# Shaping a helical minibinder for an N-terminal E2 enzyme

A tryptophan, with its broad indole ring, sits on a strand of the target, a eukaryotic N-terminal E2 ubiquitin-conjugating enzyme. Nearby loops carry a mixture of aromatic, aliphatic and small polar side chains. The binder is a helical miniprotein of 83 residues.

Target sequence: TVFCSFDYVFLMIWIVDMEGASGTLYEGEKFQLLFKFSSRYPFDSPQVMFTGDNIPVHPHVYSNGHICLSILTEDWSPALSVQSVCLSIISMLSSCKEKRRPPDNSFYVRTCNKNPKKTKWWYHDDTC

Starting binder: QYSMEQVIILLGVAVVAESPAELRERLATAQEFLDGVREDSPNMQRLRRILARIRGLAAAGDPNARAELERRLREFMEDLKRQ

Modelled complex:
């Protein structure tokens, strides 16, 4: 279940609260998403990552909060809303069978750009 | 179908426009999304009034259009948070 509450700090930065769905490995866990919108939105995707005190452990979620999900990069569409992105992320979490970090987590976290949209996937160009 | 959140974001994009032409273009994009929002709430009606006013200022070449948009949008967002 997704609770979308917007804690607006600046016009271009949104914090979205969400909760893990019942019947999943994340039931009862509370997460925060950071959305940062660029001046080229909606043609550019927002930067989206987990933030706050609880970054979920998931094979597509790095320990720094970066999320490997194709709609945030190559499959972005100007028609996607904050809600549709949030639903995609909860769906990703809900399908998880085992809580693990990505296998390249330590390398990624030490070498990545703080903006996941600018990260070069030179070494690990896998479909997310 | 579009959402109120998308319109709010696009108005924020318009606030950071660097030229009058860029402002007008970004306001036009916000209008396109606004026209596609099905929700008919007091908040959406208020956003329609804000956008209409700012577009009028921008079309008239008013140098304060961007600043007025920022002021109204920040006030709207503060009021939204109290709901």
């Amino acid at each position: 279940t997704v609770f979308c509450s917007f804690d607006y700090v600046f016009l271009m930065i949104w914090i979205v609260d969400m909760e893990g769905a019942s019947g999943t490995l994340y039931e009862g866990e509370k997460f925060q998403l950071l959305f940062k919108f660029s001046s080229r939105y909606p043609f550019d995707s927002p930067q989206v990552m987990f933030t706050g005190d609880n970054i979920p452990v998931h094979p597509h979620v790095y320990s720094n909060g970066h999320i490997c999900l194709s709609i945030l990069t190559e499959d972005w569409s100007p028609a996607l809303s904050v809600q549709s992105v949030c639903l995609s992320i909860i769906s990703m979490l809900s399908s998880c069978k085992e809580k693990r970090r990505p296998p390249d987590n330590s390398f990624y976290v030490r070498t990545c750009n703080k903006n996941p949209k600018k990260t070069k996937w030179w070494y690990h160009d896998d479909t997310c | 179908q579009y959402s109120m959140e998308q319109v709010i974001i696009l108005l924020g994009v318009a606030v950071v426009a660097e030229s009058p032409a860029e402002l007008r273009e970004r306001l036009a994009t916000a209008q396109e999304f606004l026209d596609g929002v099905r929700e008919d709430s007091p908040n959406m009606q208020r956003l329609r009034r804000i956008l209409a006013r700012i577009r009028g200022l921008a079309a008239a070449g008013d140098p304060n259009a961007r600043a007025e948009l920022e002021r109204r949008l920040r006030e709207f967002m503060e009021d939204l948070k109290r709901q």

All structures and binding effects here are model predictions, and experiments might show something different. Each mutant makes one substitution in the incumbent, the best binder so far, and is compared with it. The starting binder cannot be placed on the target with confidence, so its contacts are unknown.

## 1. Gln6Asn

Gln6, in the binder's first helix, has no established partner, and asparagine shortens it by one methylene. Against the incumbent, Gln6Asn is predicted to bind about equally well. Placement remains uncertain, and moving the amide closer to the backbone seems to matter little. Glutamine stays.

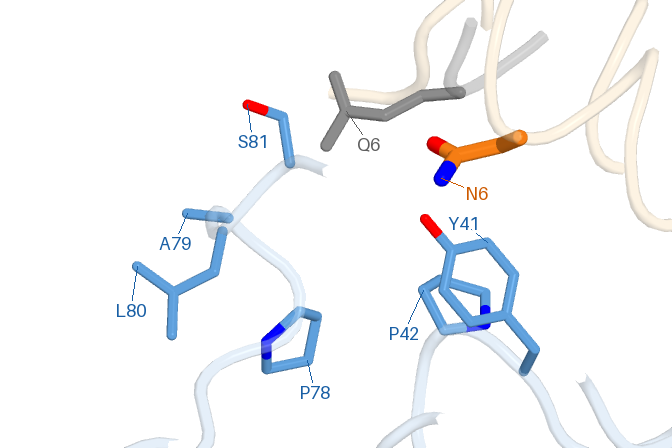
Gln6Asn, with the old side chain in gray, the new one in orange, and target residues including Tyr41, Pro42 and Pro78 in blue. These views use one predicted model apiece and draw its polar contacts as dashes; some don't hold up in repeat predictions, and the text doesn't count them.

## 2. Ile9Trp

Ile9, also in helix 1 and without known contacts, gives way to the largest aromatic residue. Introduced into the incumbent, Ile9Trp produces a predicted loss in binding. No dependable pose emerges, so it is only a guess that the indole is too bulky. Isoleucine stays.

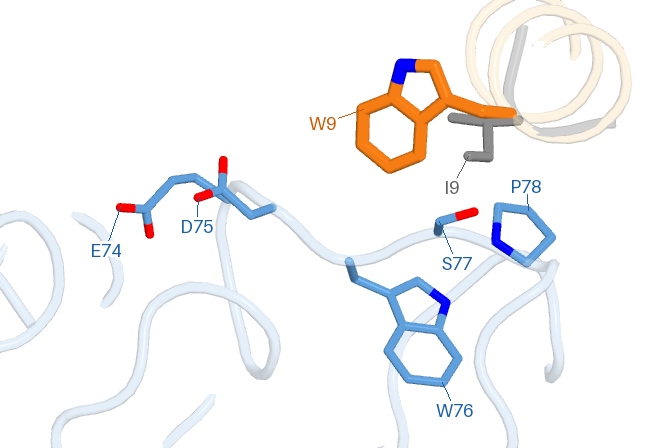
Ile9Trp with target Asp75, Trp76 and Pro78, the old binder overlaid on the new pose.

## 3. Val13Lys

Val13 is a small hydrophobic residue of helix 1 whose partners are unresolved; lysine is long and positively charged. Variant Val13Lys, assessed against the target, shows a loss in predicted affinity and is dropped. Its placement is unreliable too, although the position may prefer a nonpolar side chain.

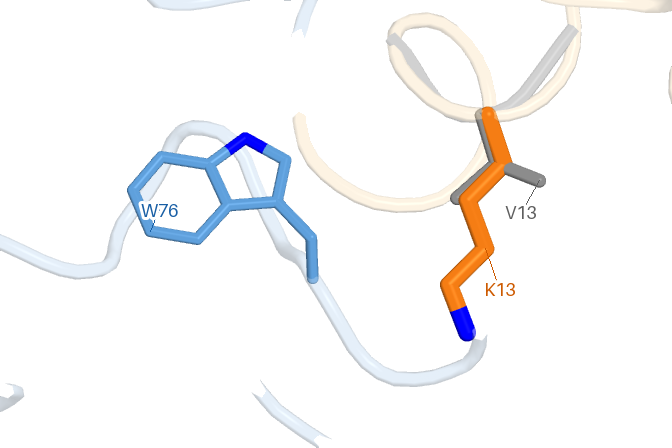
Val13Lys with target Trp76, the old binder overlaid on the new pose.

## 4. Gln6Phe

Here the unplaced amide of Gln6 becomes a nonpolar ring. Compared with the incumbent, Gln6Phe is predicted to bind worse, and it is set aside. There are no trustworthy contacts to inspect, but losing the side chain's ability to hydrogen-bond is one possible cost.

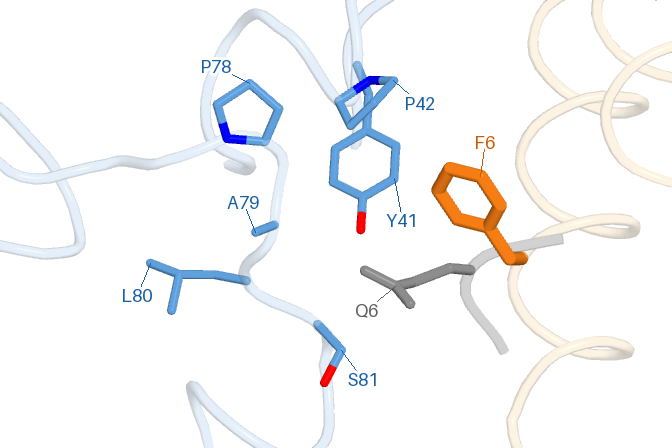
Gln6Phe with target Tyr41, Pro42 and Pro78 through Ser81.

## 5. Ile8His

Ile8, in helix 1 with no assigned neighbors on the target, is exchanged for a polar imidazole. In the incumbent, Ile8His weakens modelled binding and is not kept. The pose is still doubtful; reduced hydrophobicity is a plausible but unconfirmed cause.

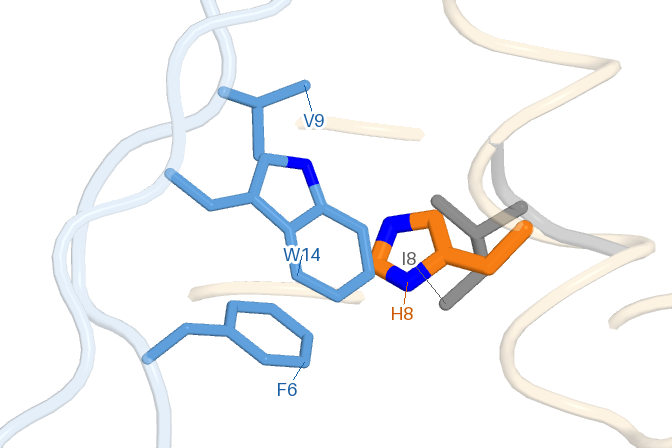
Ile8His with target Phe6, Val9 and Trp14.

## 6. Gln6Ile

Gln6, its contacts undefined, now becomes a branched hydrocarbon. Variant Gln6Ile has lower computed affinity for the target and is discarded. It finds no settled pose. With phenylalanine also unfavorable and asparagine neutral, position 6 may need a polar group.

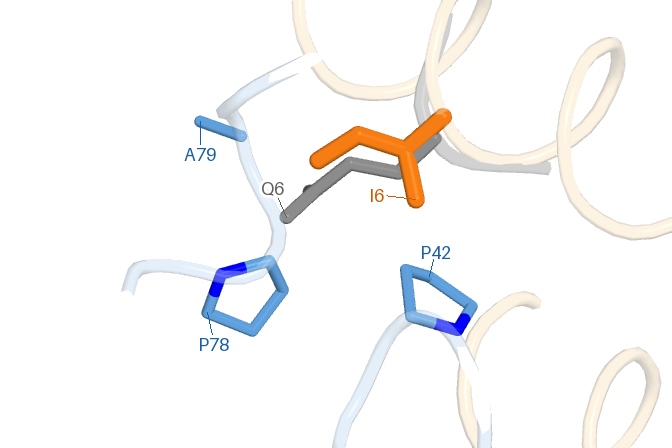
Gln6Ile with target Pro42, Pro78 and Ala79, the old binder overlaid on the new pose.

## 7. Phe33Trp

Phe33 lies in binder helix 2, with no reliable partner, and tryptophan enlarges its ring. Against the incumbent, Phe33Trp is equivalent in predicted binding, so phenylalanine remains. Because the complex is unresolved, the tie says little about the room available here.

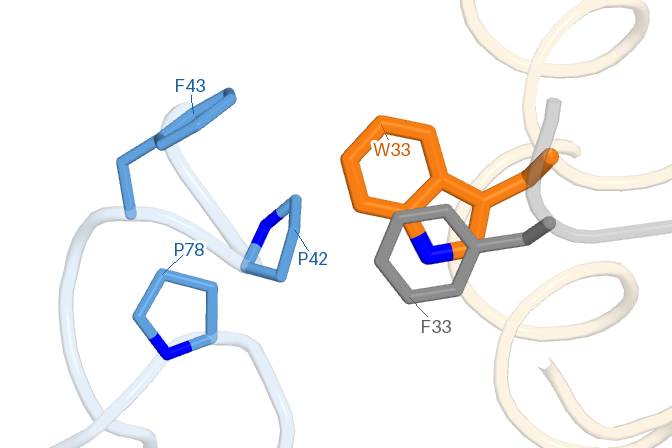
Phe33Trp with target Pro42, Phe43 and Pro78.

## 8. Met77Ile

Met77, in binder helix 4, has unknown contacts; isoleucine is shorter and stiffer. Introduced into the incumbent, Met77Ile produces no net change in predicted binding. Docking stays ambiguous, and the two hydrophobic residues may simply be interchangeable at this stage. Methionine is retained.

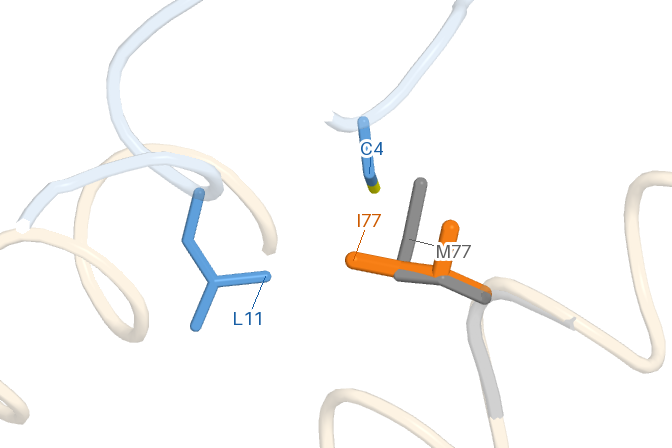
Met77Ile with target Cys4 and Leu11, the old binder overlaid on the new pose.

## 9. Ile9Pro

Ile9, with no defined partners, is replaced by proline, which lacks a backbone amide hydrogen. Variant Ile9Pro shows essentially unchanged predicted affinity and is not adopted. Proline usually strains a helix, and no credible pose explains its tolerance. Perhaps a poorly placed binder has little to lose.

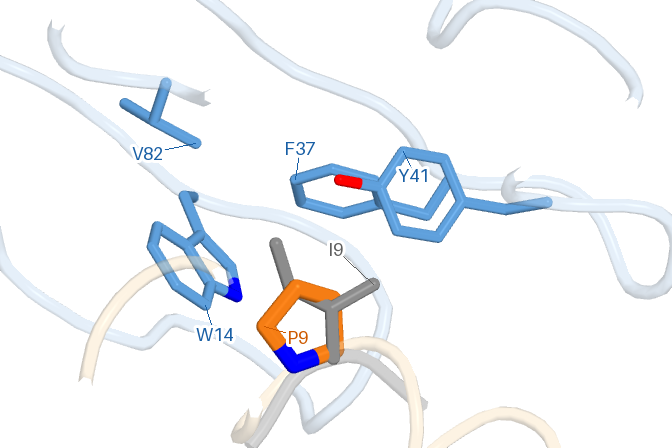
Ile9Pro with target Trp14, Phe37, Tyr41 and Val82.

## 10. Ile9Tyr

The same unplaced Ile9 takes on a phenol ring. Relative to the incumbent, Ile9Tyr is predicted to bind worse, and isoleucine stays. The geometry is again uncertain, but the agreement with tryptophan suggests that large aromatics suit this position poorly.

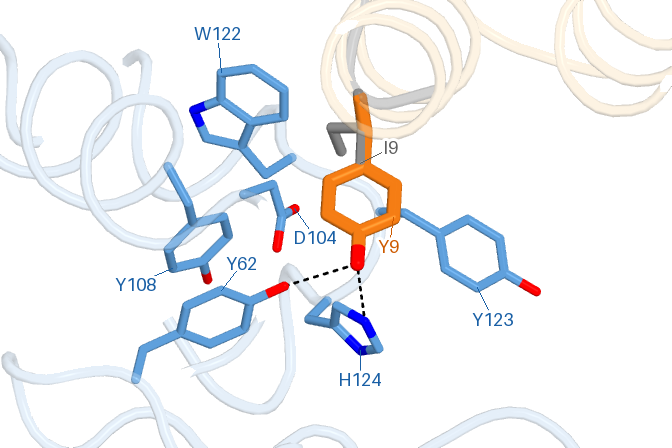
Ile9Tyr with target Tyr62, Tyr108 and Trp122, the old binder overlaid on the new pose.

## 11. Met77Arg

Met77, still lacking identifiable neighbors, becomes a charged arginine. Placed in the incumbent, Met77Arg brings a loss in computed binding and is dropped. No firm contacts appear. Since isoleucine is tolerated, nonpolar character may count for more here than exact shape.

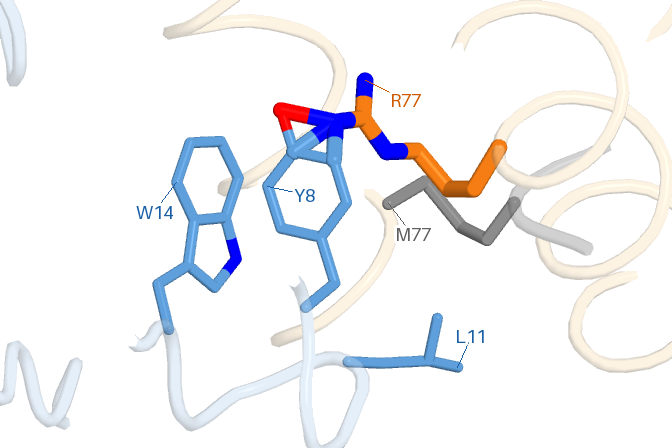
Met77Arg with target Tyr8, Leu11 and Trp14.

## 12. Gln6His

Gln6, without assignable contacts, is exchanged for histidine. Variant Gln6His, assessed against the target, gains predicted affinity and becomes the incumbent.

The binder now has a credible pose. His6 rests against target Tyr41 and Pro42 and hydrogen-bonds to the backbone of target Pro78 and Leu80. Loops often leave backbone groups free for such bonds. Histidine probably suits this spot by combining a flat ring with polar nitrogens: phenylalanine offers only the ring, the amides only the polarity, and isoleucine neither.

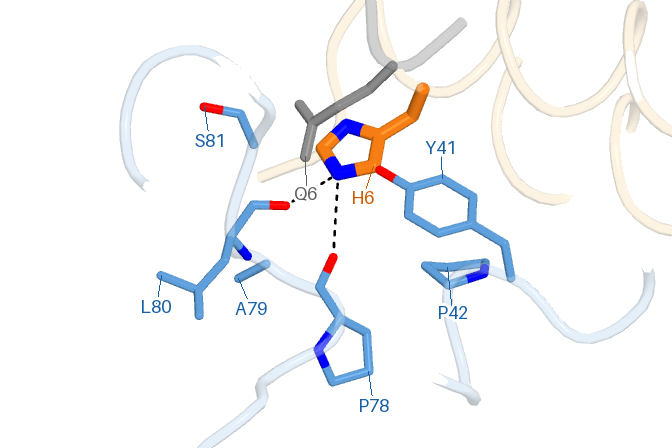
Gln6His with target Tyr41, Pro42, Pro78 and Leu80.

## 13. Ile9Gln

In the new incumbent, Ile9 nestles among target Trp14, Phe37 and Tyr41, and glutamine puts an amide in its place. Against that incumbent, Ile9Gln is predicted to bind far worse and is rejected.

The pose becomes unreliable again. An amide among these aromatic rings would probably shed water without finding adequate replacement partners. Together with the tryptophan and tyrosine results, this suggests a need for a compact nonpolar residue, a description that the tolerated proline also meets.

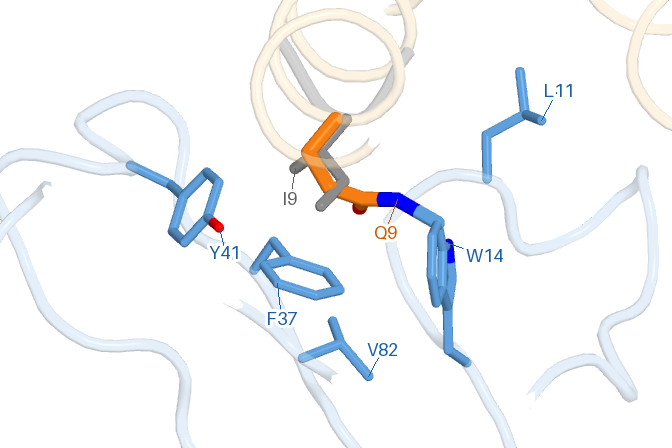
Ile9Gln with target Trp14, Phe37 and Tyr41.

## 14. Val15Met

Val15, in helix 1, leans on target Leu11; methionine lengthens the side chain. Introduced into the incumbent, Val15Met produces a loss in predicted binding, so valine stays.

Met15 still reaches Leu11, but contacts disappear elsewhere: binder Glu5 leaves target Val82, binder Val13 leaves target Ser38, and binder Arg74 leaves target Leu11. The longer chain may nudge the whole binder, which is why a preserved local contact is insufficient reassurance.

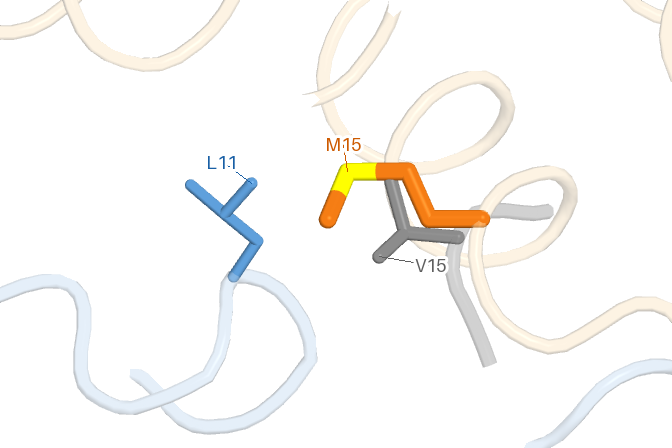
Val15Met with target Leu11.

## 15. Gly12Val

Gly12, in helix 1, only grazes target Leu11 and Met12, and valine adds a branched side chain there. Variant Gly12Val shows reduced modelled affinity and is not kept.

The binder can no longer be placed reliably. What looks like an unfilled position may be a point of close approach, where added bulk holds the helix away from the target.

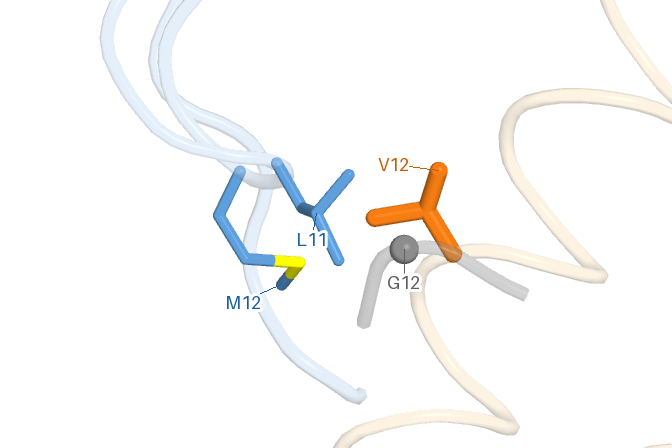
Gly12Val with target Leu11 and Met12.

## 16. Val13Ile

Val13 touches target Ser38 and Ser39; isoleucine keeps its branching and adds one carbon. Compared with the incumbent, Val13Ile is predicted to bind better, and it is carried forward alongside His6.

Ile13 meets target Phe37 and Tyr41 as well as Ser39. The extra reach likely brings hydrocarbon against the aromatic cluster that binder Ile9 already touches. A preference for nonpolar packing would also account for the earlier loss with lysine.

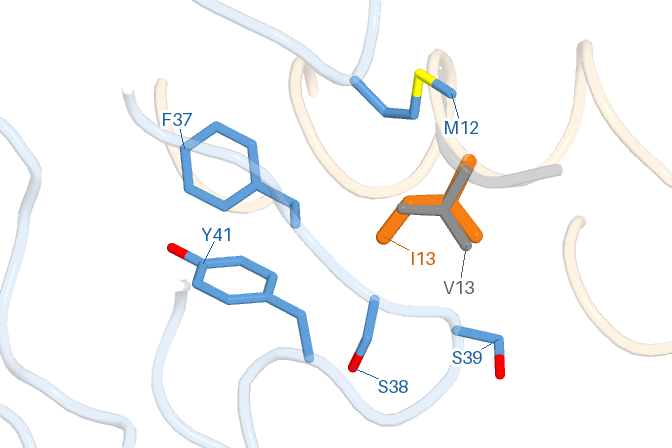
Val13Ile with target Phe37, Ser38, Ser39 and Tyr41.

## 17. His6Asn

His6 lies against target Tyr41 and Pro42 while bonding to the backbone of target Pro78 and Leu80. Introduced into the incumbent, His6Asn lowers predicted binding, and histidine stays.

Asn6 hydrogen-bonds to Tyr41 but gives up the packing and the backbone bonds. The small amide apparently cannot bridge these target loops as the ring does, consistent with its offering no advantage over glutamine earlier.

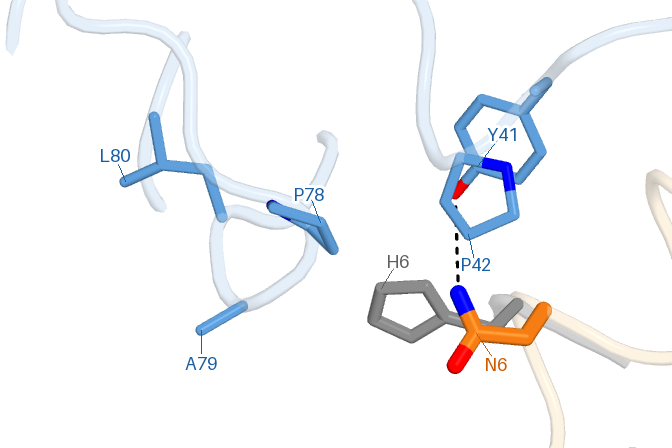
His6Asn with target Tyr41, Pro42, Pro78 and Leu80.

## 18. Glu5Ser

Glu5, early in helix 1, touches target Val82 and hydrogen-bonds to its backbone; serine is short and uncharged. Variant Glu5Ser, assessed against the target, shows a large gain in predicted affinity and becomes the incumbent.

Ser5 lacks that hydrogen bond but fits against target Trp14 and Val82. Elsewhere, binder Tyr2 gains contact with target Ala79, binder His6 reaches target Ser81, and binder Arg26 hydrogen-bonds to the backbone of target Ser39, while binder Val16 parts from target Met12. Removing a long, charged group from hydrophobic surroundings plausibly lets the binder settle more closely, outweighing the lost bond.

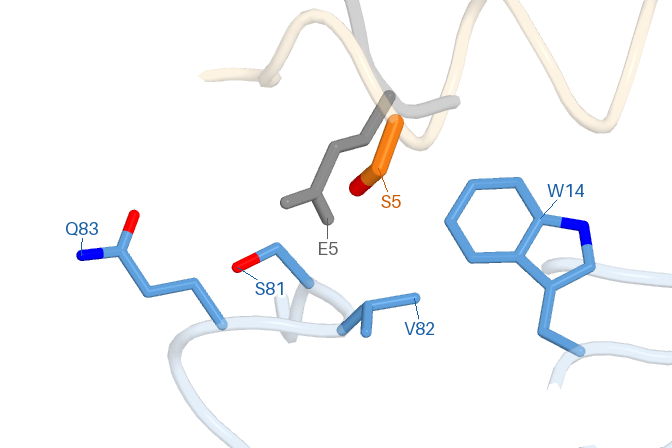
Glu5Ser with target Trp14, Ser81, Val82 and Gln83.

## 19. Phe33Trp

Phe33 of helix 2 now sits against target Pro42 and Phe43, giving the tryptophan substitution a different context. Against the incumbent, Phe33Trp is predicted to bind worse, and phenylalanine is retained.

Trp33 keeps target Pro42 but trades Phe43 for Pro78. Binder Tyr2 loses target Ala79, and binder His6 loses target Pro42, so the larger ring may disturb the histidine's surroundings. The same substitution is neutral in the starting binder, perhaps because that design has no settled arrangement to upset.

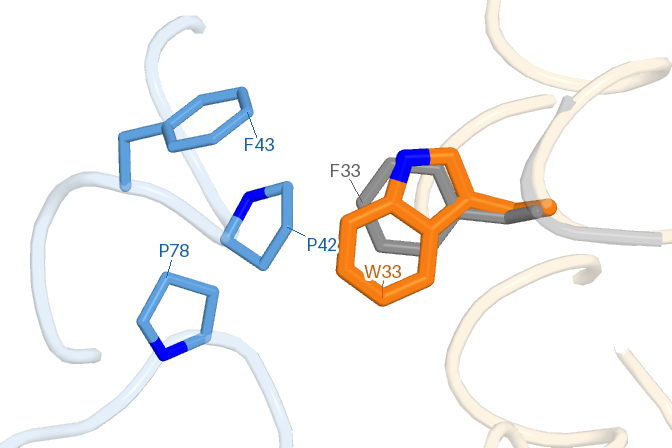
Phe33Trp with target Pro42, Phe43 and Pro78.

## What this target wants from a binder

The best design is Glu5Ser + Gln6His + Val13Ile. It is predicted to bind far better than the start, with a confidently modelled interface.

Final binder: QYSMSHVIILLGIAVVAESPAELRERLATAQEFLDGVREDSPNMQRLRRILARIRGLAAAGDPNARAELERRLREFMEDLKRQ

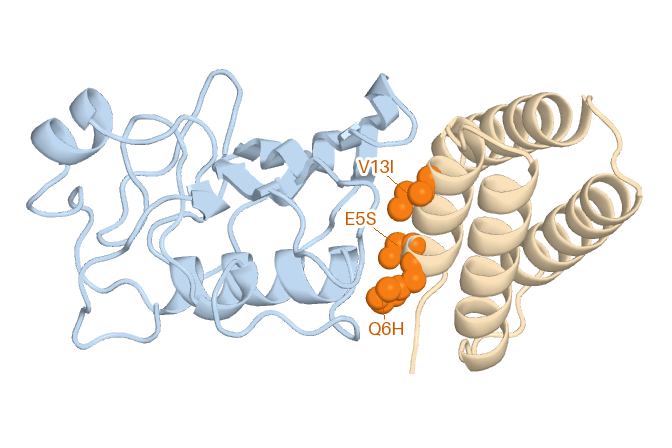
The whole final complex, with the target in pale blue, the binder in pale orange and side chains that differ from the start as orange spheres.

The predictions favor an interface carried by binder helix 1. Position 5 does well with a small, neutral serine beside target Trp14 and Val82. Position 6 favors histidine, which joins packing against target Tyr41 and Pro42 to backbone hydrogen bonds at target Pro78 and Leu80. Positions 8 and 9 favor isoleucine against target Trp14, with Ile9 also meeting target Phe37 and Tyr41. Isoleucine is preferred at 13 too, although its partners in the final model have shifted to target Met12 and Ser39. Glycine at 12 and valine at 15 keep the binder's surface low near target Leu11.

The other helices extend this face. Binder Phe33 covers target Pro42 and Phe43, and binder Met77, where a nonpolar residue appears preferable, meets target Phe6 and Tyr8. Binder Arg26, Leu73 and Leu80 contact target Ser39, Leu11 and Phe6 respectively, though no mutant tests their importance.

The predictions disfavor charge at binder positions 5, 13 and 77, polar replacements at 8 and 9, and amides or purely nonpolar side chains at 6. They also argue against large aromatics at 9 and added bulk at 12, 15 and, once the interface is formed, 33.